# Designing an antibody Fv against nucleoside 2-deoxyribosyltransferase

The target was nucleoside 2-deoxyribosyltransferase: MQKKIYIAGQFEYADDISSKMRELEKRGFLITHDWTKFESYQDDCVKMGKSAELDIDGVKNAEILICVMTDGEYEYRGTFTEIGCALGLGKKIIIINNNNNRESFCMTNCFYHHPAIIHVDSWEECLKLPCIFK

The starting Fv, with heavy (HC) and light (LC) chains each numbered sequentially, was: VH: QVQLQESGPGLVKPSQTLSLTCTVSAYSNTDFLLWNWIRQHPGKGLEWIGYISYSGFTRYNPSLKSRVTISRDTSKNQFSLKLSSVTAADTAVYYCARWHIKSNGDSWGQGTTLTVSS VL: DIQMTQSPSSLSASVGDRVTITCRASQNVYDRLAWYQQKPGKVPKPLIYSGSNLYSGVPSRFSGSGSGTDFTLTISSLQPEDVATYFCHQKYHGLRTFGAGTKLELK

This is the structural model for those sequences.
């Protein structure tokens, strides 16, 4: 059975997230939307709206939302929107945030602490979770 | 094509705060474009100072972080650098730049020389 | 912090020579490496983005290669106007870093 995954994270680190997507594909998972392949945006609200549409469709089609939230200074506003969508749809949600960033700004957001969310310290620990491990 | 222009005092006394402004022809409302300050000491290489995004997110070079503030005024198409407690070691050409976080689209200002002298 | 080690620090070459400048990152930067050319008294000019892609208007004698940690800028046939200092710049990590530069001179 091919499980469907959406990976959320900061666009600045899109190359790292793309590498993670490729690793999951090699392990037999389907990535529901690869937002890391987007070209540069201009100041174009229509294109931003289309990106939001595709991102949300990616979350809807996924069984598991993985959130890479390792930047201690970043707000992750888009990621929290995707988390809210996944919570409302009853999807499995994993947040990756390493221990070195435990005073992370994103931890000030109440949705970070939702009891349904699985928290891990690293990508390697994420891969060991029963919902991921094969 | 975006154009960037630095402006500032040229000369600052030790212990004072340096204040520079970058005026841009069009300030983008996307966070894919980062608004940077870079400096170059006489005869030396380039040192990144920090950036600000359209939404106001900042990131600073750790070696300067305690003294640096970058801010923006999108209504004036400007972003600014403040560097506190300057010394002669802060003498450099200061550049503002717009950089795309992923692909092409890098644009630089012409640079402005700042001298820290008594 | 990602350290960028650029070599050589300087070199002299003759017109028509093939010139190679290297840049090594202390950790994986994927293909997020840019090359800049800076002539004396001028602002740095972008040459290469994403490791190997030329900016518009850059002569085809310039090329970039590499990924991960090891990157190379090549000038296939040196021209007099290529006398400059060349910098690499990693754009992967939020803490942007530059190489120390390579000063290219004519023999």
């Amino acid at each position: 059975m091919q499980k469907k995954i959406y990976i959320a994270g900061q666009f600045e680190y899109a190359d790292d997230i793309s590498s993670k997507m490729r690793e999951l594909e090699k392990r037999g998972f389907l990535i529901t939307h690869d937002w890391t392949k987007f070209e540069s945006y201009q100041d174009d609200c229509v294109k931003m709206g289309k990106s939001a549409e595709l991102d949300i469709d990616g979350v809807k089609n996924a069984e598991i939302l993985i959130c890479v939230m390792t930047d201690g200074e970043y707000e992750y506003r888009g990621t929290f929107t995707e988390i809210g969508c996944a919570l409302g749809l009853g999807k499995k949600i994993i947040i990756i945030n390493n221990n070195n960033n435990r005073e992370s700004f994103c931890m000030t957001n109440c949705f970070y602490h939702h009891p349904a969310i699985i928290h891990v310290d690293s990508w390697e620990e994420c891969l060991k979770l029963p919902c991921i491990f094969k | 094509q975006v154009q960037l222009q630095e402006s500032g005092p040229g000369l600052v006394k030790p212990s004072q705060t340096l204040s520079l402004t970058c005026t841009v022809s069009a300030y983008s409302n996307t966070d894919f474009l980062l608004w940077n300050w870079i400096r170059q000491h006489p005869g030396k290489g380039l040192e990144w100072i920090g950036y600000i995004s359209y939404s106001g997110f900042t990131r600073y070079n750790p070696s300067l972080k305690s003294r640096v503030t970058i801010s923006r005024d999108t209504s004036k198409n400007q972003f600014s650098l403040k560097l506190s407690s300057v010394t002669a070691a802060d003498t450099a050409v200061y550049y503002c730049a717009r950089w795309h976080i992923k692909s092409n689209g890098d644009s630089w200002g012409q640079g402005t020389t700042l001298t820290v002298s008594s | 912090d990602i350290q960028m080690t650029q070599s050589p620090s300087s070199l002299s070459a003759s017109v028509g020579d093939r010139v190679t400048i290297t840049c090594r990152a202390s950790q994986n930067v994927y293909d997020r490496l840019a090359w800049y050319q800076q002539k004396p008294g001028k602002v740095p000019k972008p040459l290469i983005y994403s490791g190997s892609n030329l900016y518009s208007g850059v002569p085809s004698r310039f090329s970039g290669s590499g990924s991960g940690t090891d990157f190379t800028l090549t000038i296939s046939s040196l021209q007099p106007e290529d006398v400059a200092t060349y910098f690499c710049h990693q754009k992967y990590h939020g803490l942007r870093t530059f190489g120390a530069g390579t000063k290219l001179e004519l023999k």

All structures and binding outcomes here were computed, and none was checked by experiment.

## Trial 1. HC Y27N

Computed against the starting design, HC Y27N was strongly negative for binding. HC Y27, in CDR-H1, had no consistent contact with the target, yet with asparagine the Fv could not be placed reliably. The contacts did not explain this, though the ring may have supported the loop's shape.

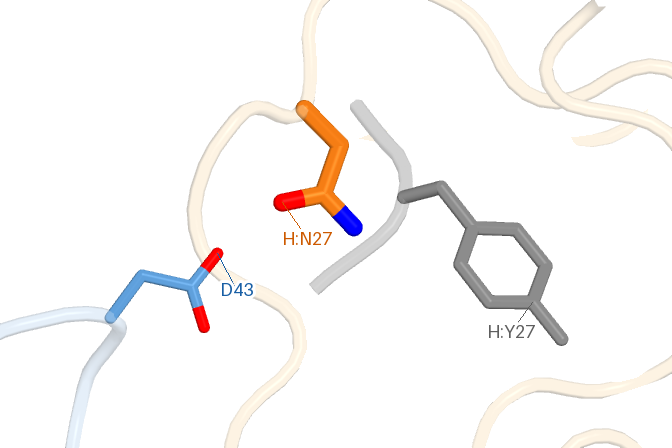
HC Y27N overlaid on the earlier pose near target D43, with the old side chain gray, the new one orange and the target blue. Only one of the repeated predictions is pictured each time, with dashes for its possible hydrogen bonds; only those that persist from model to model count as bonds in the text.

## Trial 2. LC G94V

The LC G94V variant was predicted to perform far worse than the starting design. The backbone of this CDR-L3 glycine had hydrogen-bonded to target Y13, whereas valine gave no dependable binding mode. Glycine allows backbone angles that branched valine resists, and the bond may have relied on them.

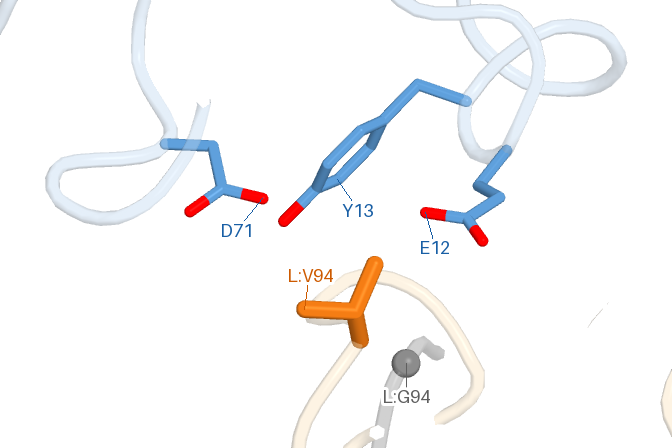
LC G94V with target E12, Y13 and D71.

## Trial 3. HC N29H

Computationally, the binder carrying HC N29H bound much less favorably than the starting design. HC N29, in CDR-H1, had made a backbone hydrogen bond to target D43, and histidine left the complex unresolved. Even a backbone contact can depend on the side chain, so the bulkier ring may have distorted the loop.

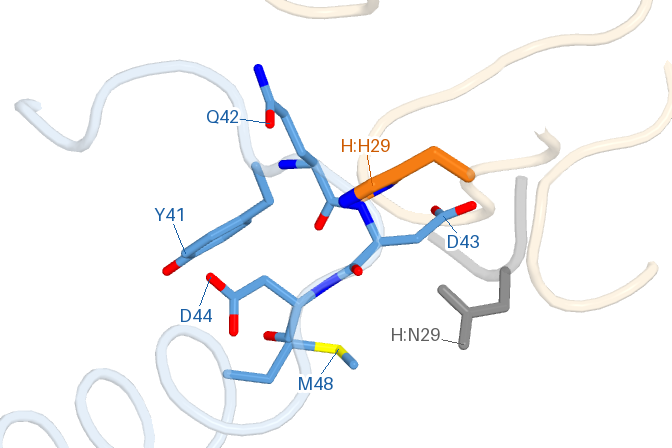
HC N29H overlaid on the earlier pose, with target Y41, Q42, D43, D44 and M48.

## Trial 4. LC Y30D

According to the prediction, LC Y30D likely diminished binding sharply, leaving the starting Fv as the best design so far. The CDR-L1 tyrosine had rested against target D15 and D16, and no convincing pose emerged with aspartate. Replacing a broad ring with a negative charge beside these acids plausibly traded packing for repulsion.

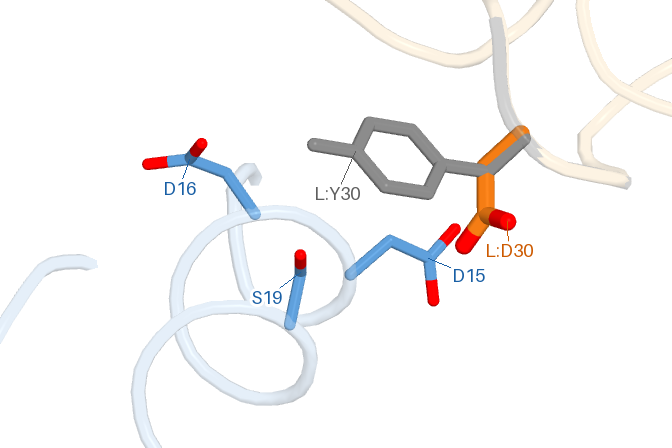
LC Y30D overlaid on the earlier pose, with target D15, D16 and S19.

## Trial 5. HC I101V

With HC I101V, the modelled interaction was favored over that of the starting design, and the swap was carried forward. In CDR-H3, isoleucine had touched target F11 and E12. Valine, one carbon smaller, kept only E12, and the pose shifted.

HC T30 gained a hydrogen bond to target E39 and packing against E39 and Y41. LC Y30 lost its contact with target D15, as did LC Y92 with target Y13, but LC D31 also escaped the like charge of target D15. The benefit may have come from this repositioning more than from valine's own contact.

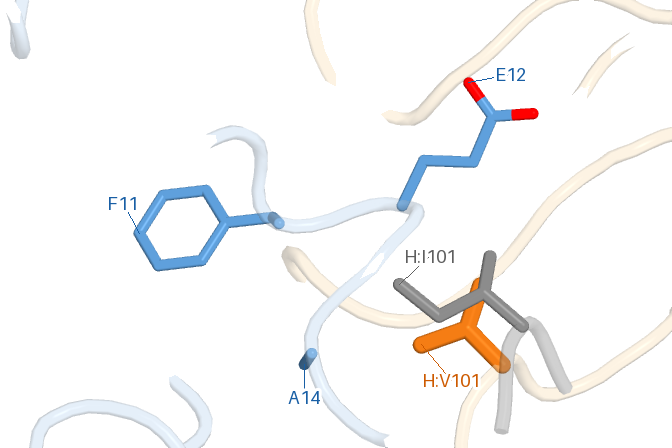
HC I101V with target F11, E12 and A14, the old binder overlaid on the new pose.

## Trial 6. HC S103K

The predicted affinity with HC S103K fell far behind that of the best design so far, which now carried HC I101V. This CDR-H3 serine had hydrogen-bonded to target D15, and lysine yielded no trustworthy pose. Although its charge complemented the aspartate, lysine was perhaps too long for the space.

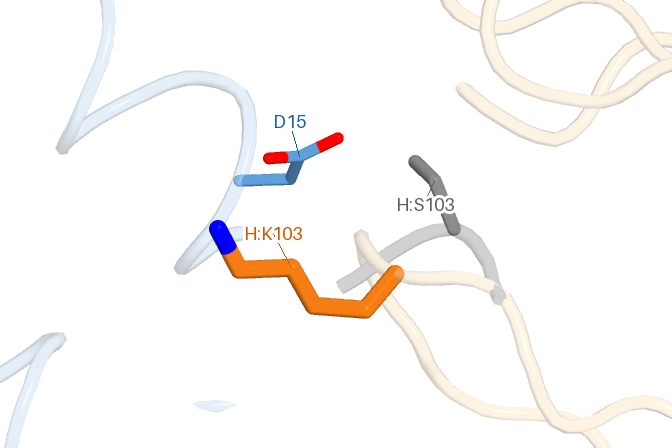
HC S103K overlaid on the earlier pose, with target D15.

## Trial 7. HC K102F

Compared with the best design so far, HC K102F was computed to be very unfavorable. HC K102, in CDR-H3, had lain against target A14 and D15, but the phenylalanine variant found no clear placement. A flexible, positive chain probably suited this acidic neighborhood better than a rigid, neutral ring.

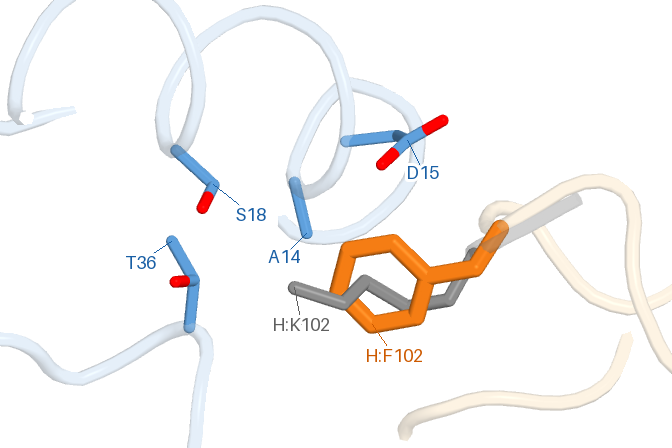
HC K102F overlaid on the earlier pose, with target A14, D15, S18 and T36.

## Trial 8. HC R59Q

The HC R59Q variant performed far worse in prediction than the best design so far. HC R59, in CDR-H2, had formed salt bridges with target E12, D71 and E73. Neutral glutamine could not replace these, which likely explained why no reliable complex emerged.

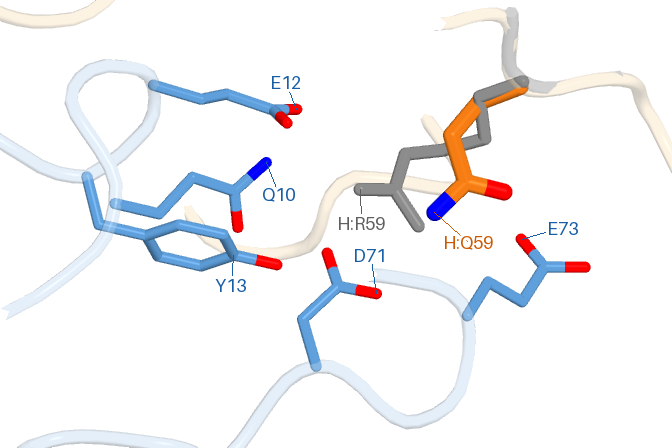
HC R59Q overlaid on the earlier pose, with target residues including E12, D71 and E73.

## Trial 9. HC K102Y

Computationally, the binder carrying HC K102Y bound much more poorly than the best design so far. Lysine's packing against target A14 and D15 again gave way to an uncertain pose. Adding a hydroxyl did not rescue the ring, suggesting that aromatic bulk, lost charge or both were responsible.

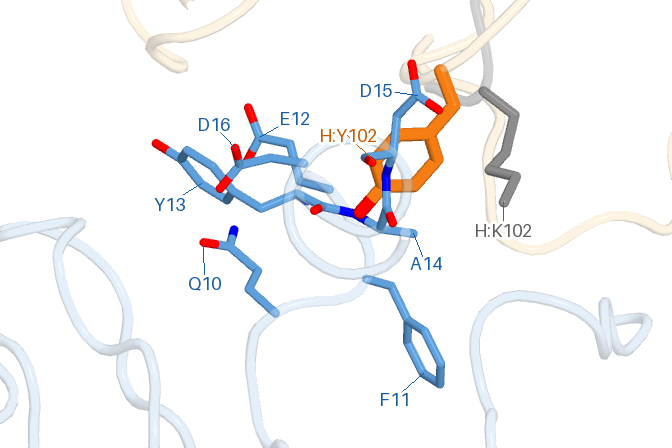
HC K102Y overlaid on the earlier pose, with target Q10 through D16.

## Trial 10. HC D31L

By the prediction, HC D31L likely weakened binding relative to the best design so far, and it was not kept. Leucine preserved this CDR-H1 position's packing against target F11 and S40 and its backbone-to-backbone bond with S40. It lost aspartate's contact with target E39 and the side-chain hydrogen bond to the S40 backbone.

Elsewhere, HC S53 gained contact with target E12, and HC K102 bonded to the backbone of target T36. These gains apparently did not make up for losing the polar side chain.

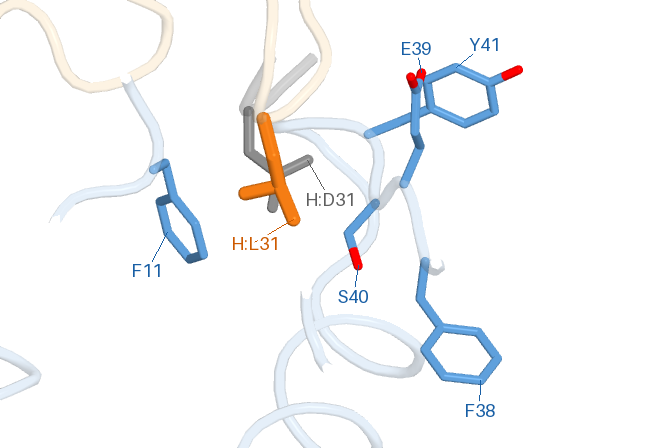
HC D31L with target F11, F38, E39, S40 and Y41.

## Trial 11. HC H100M

With HC H100M, the modelled interaction was heavily disfavored relative to the best design so far. The CDR-H3 histidine had hydrogen-bonded to target E39. Methionine offered no side-chain donor, which may be why the Fv had no well-defined position.

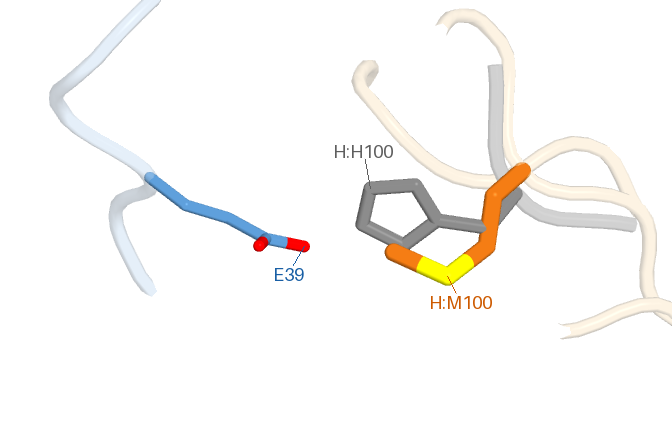
HC H100M overlaid on the earlier pose, with target E39.

## Trial 12. HC R59Y

The affinity expected from HC R59Y trailed that of the best design so far by a wide margin. Arginine's salt bridges to target E12, D71 and E73 disappeared, and tyrosine met target F11 and Q42 in a different pose. Together with the glutamine result, this suggested that positive charge here helped orient the Fv.

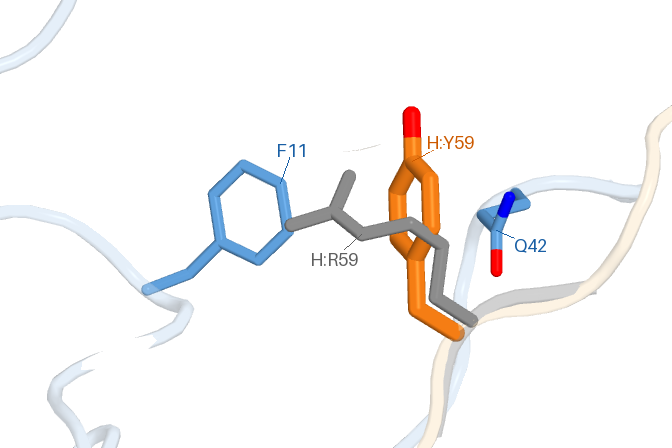
HC R59Y with target F11 and Q42, the old binder overlaid on the new pose.

## Trial 13. HC H100R

Computed against the best design so far, HC H100R was strongly negative for binding. No credible pose replaced the one in which histidine bonded to target E39. Arginine could in principle pair with glutamate, so this result and methionine's pointed to a need for histidine's compact hydrogen-bonding geometry.

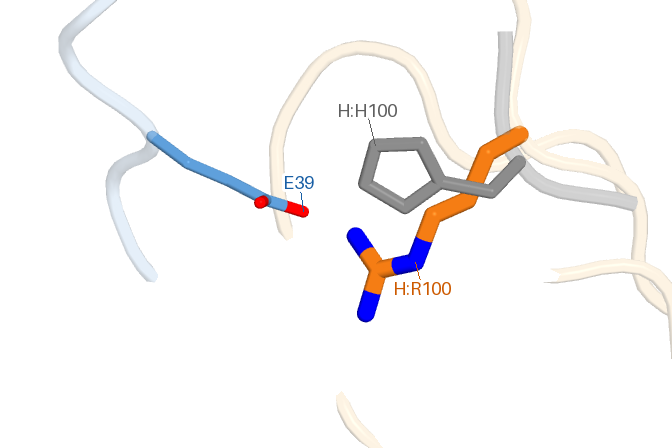
HC H100R overlaid on the earlier pose, with target E39.

## Trial 14. LC R32K

The LC R32K variant was predicted to outperform the best design so far, and the swap was kept. In CDR-L1, lysine retained arginine's packing and salt bridge with target D15 and its hydrogen bond to target S19. It gave up a bond to the D15 backbone and added packing against target D16.

Meanwhile, HC K102 gained a bond to the backbone of target T36, HC Y54 left target F11, and HC S103 lost its bond to target D15. The slimmer cation may have fitted better, although these mixed changes singled out no cause.

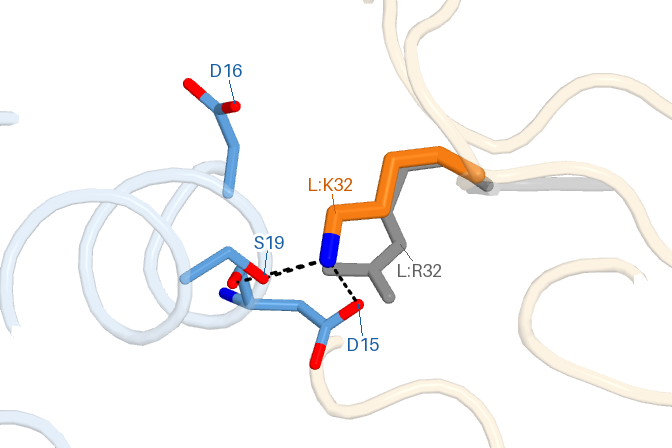
LC R32K with target D15, D16 and S19.

## The final design and what the target wanted

The best design overall carried HC I101V + LC R32K: VH: QVQLQESGPGLVKPSQTLSLTCTVSAYSNTDFLLWNWIRQHPGKGLEWIGYISYSGFTRYNPSLKSRVTISRDTSKNQFSLKLSSVTAADTAVYYCARWHVKSNGDSWGQGTTLTVSS VL: DIQMTQSPSSLSASVGDRVTITCRASQNVYDKLAWYQQKPGKVPKPLIYSGSNLYSGVPSRFSGSGSGTDFTLTISSLQPEDVATYFCHQKYHGLRTFGAGTKLELK

It was predicted to bind far better than the start, with moderate confidence in its interface.

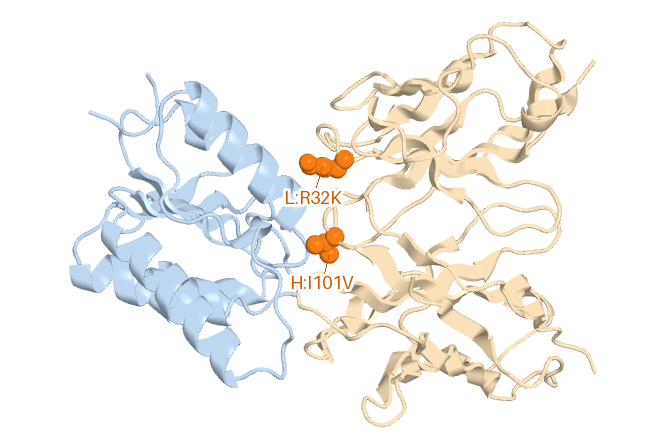
The final complex, with the target pale blue, the binder pale orange and the side chains of HC I101V + LC R32K as orange spheres.

The predictions favored well-placed positive charges against this acidic surface: HC R59 at target D71 and E73, LC K32 at target D15, and HC K102 beside target A14 and D15. They also favored polar side chains along target E39 and S40, namely HC H100 and HC D31, and small residues at HC V101, HC S103 and LC G94.

Aromatic packing came from HC F32 around target F11 and HC F57 at target E73 and Y74, though neither was varied. LC Y30, which ended up against target E124, was preferred to aspartate in the starting design.

The predictions argued against neutralizing HC R59, putting aromatic rings at HC K102, adding an acid near target D15 and D16, or disturbing HC Y27 and HC N29. Extra positive charge at HC H100 or HC S103 was also disfavored. The predicted gains came from slightly smaller side chains that kept the original chemistry.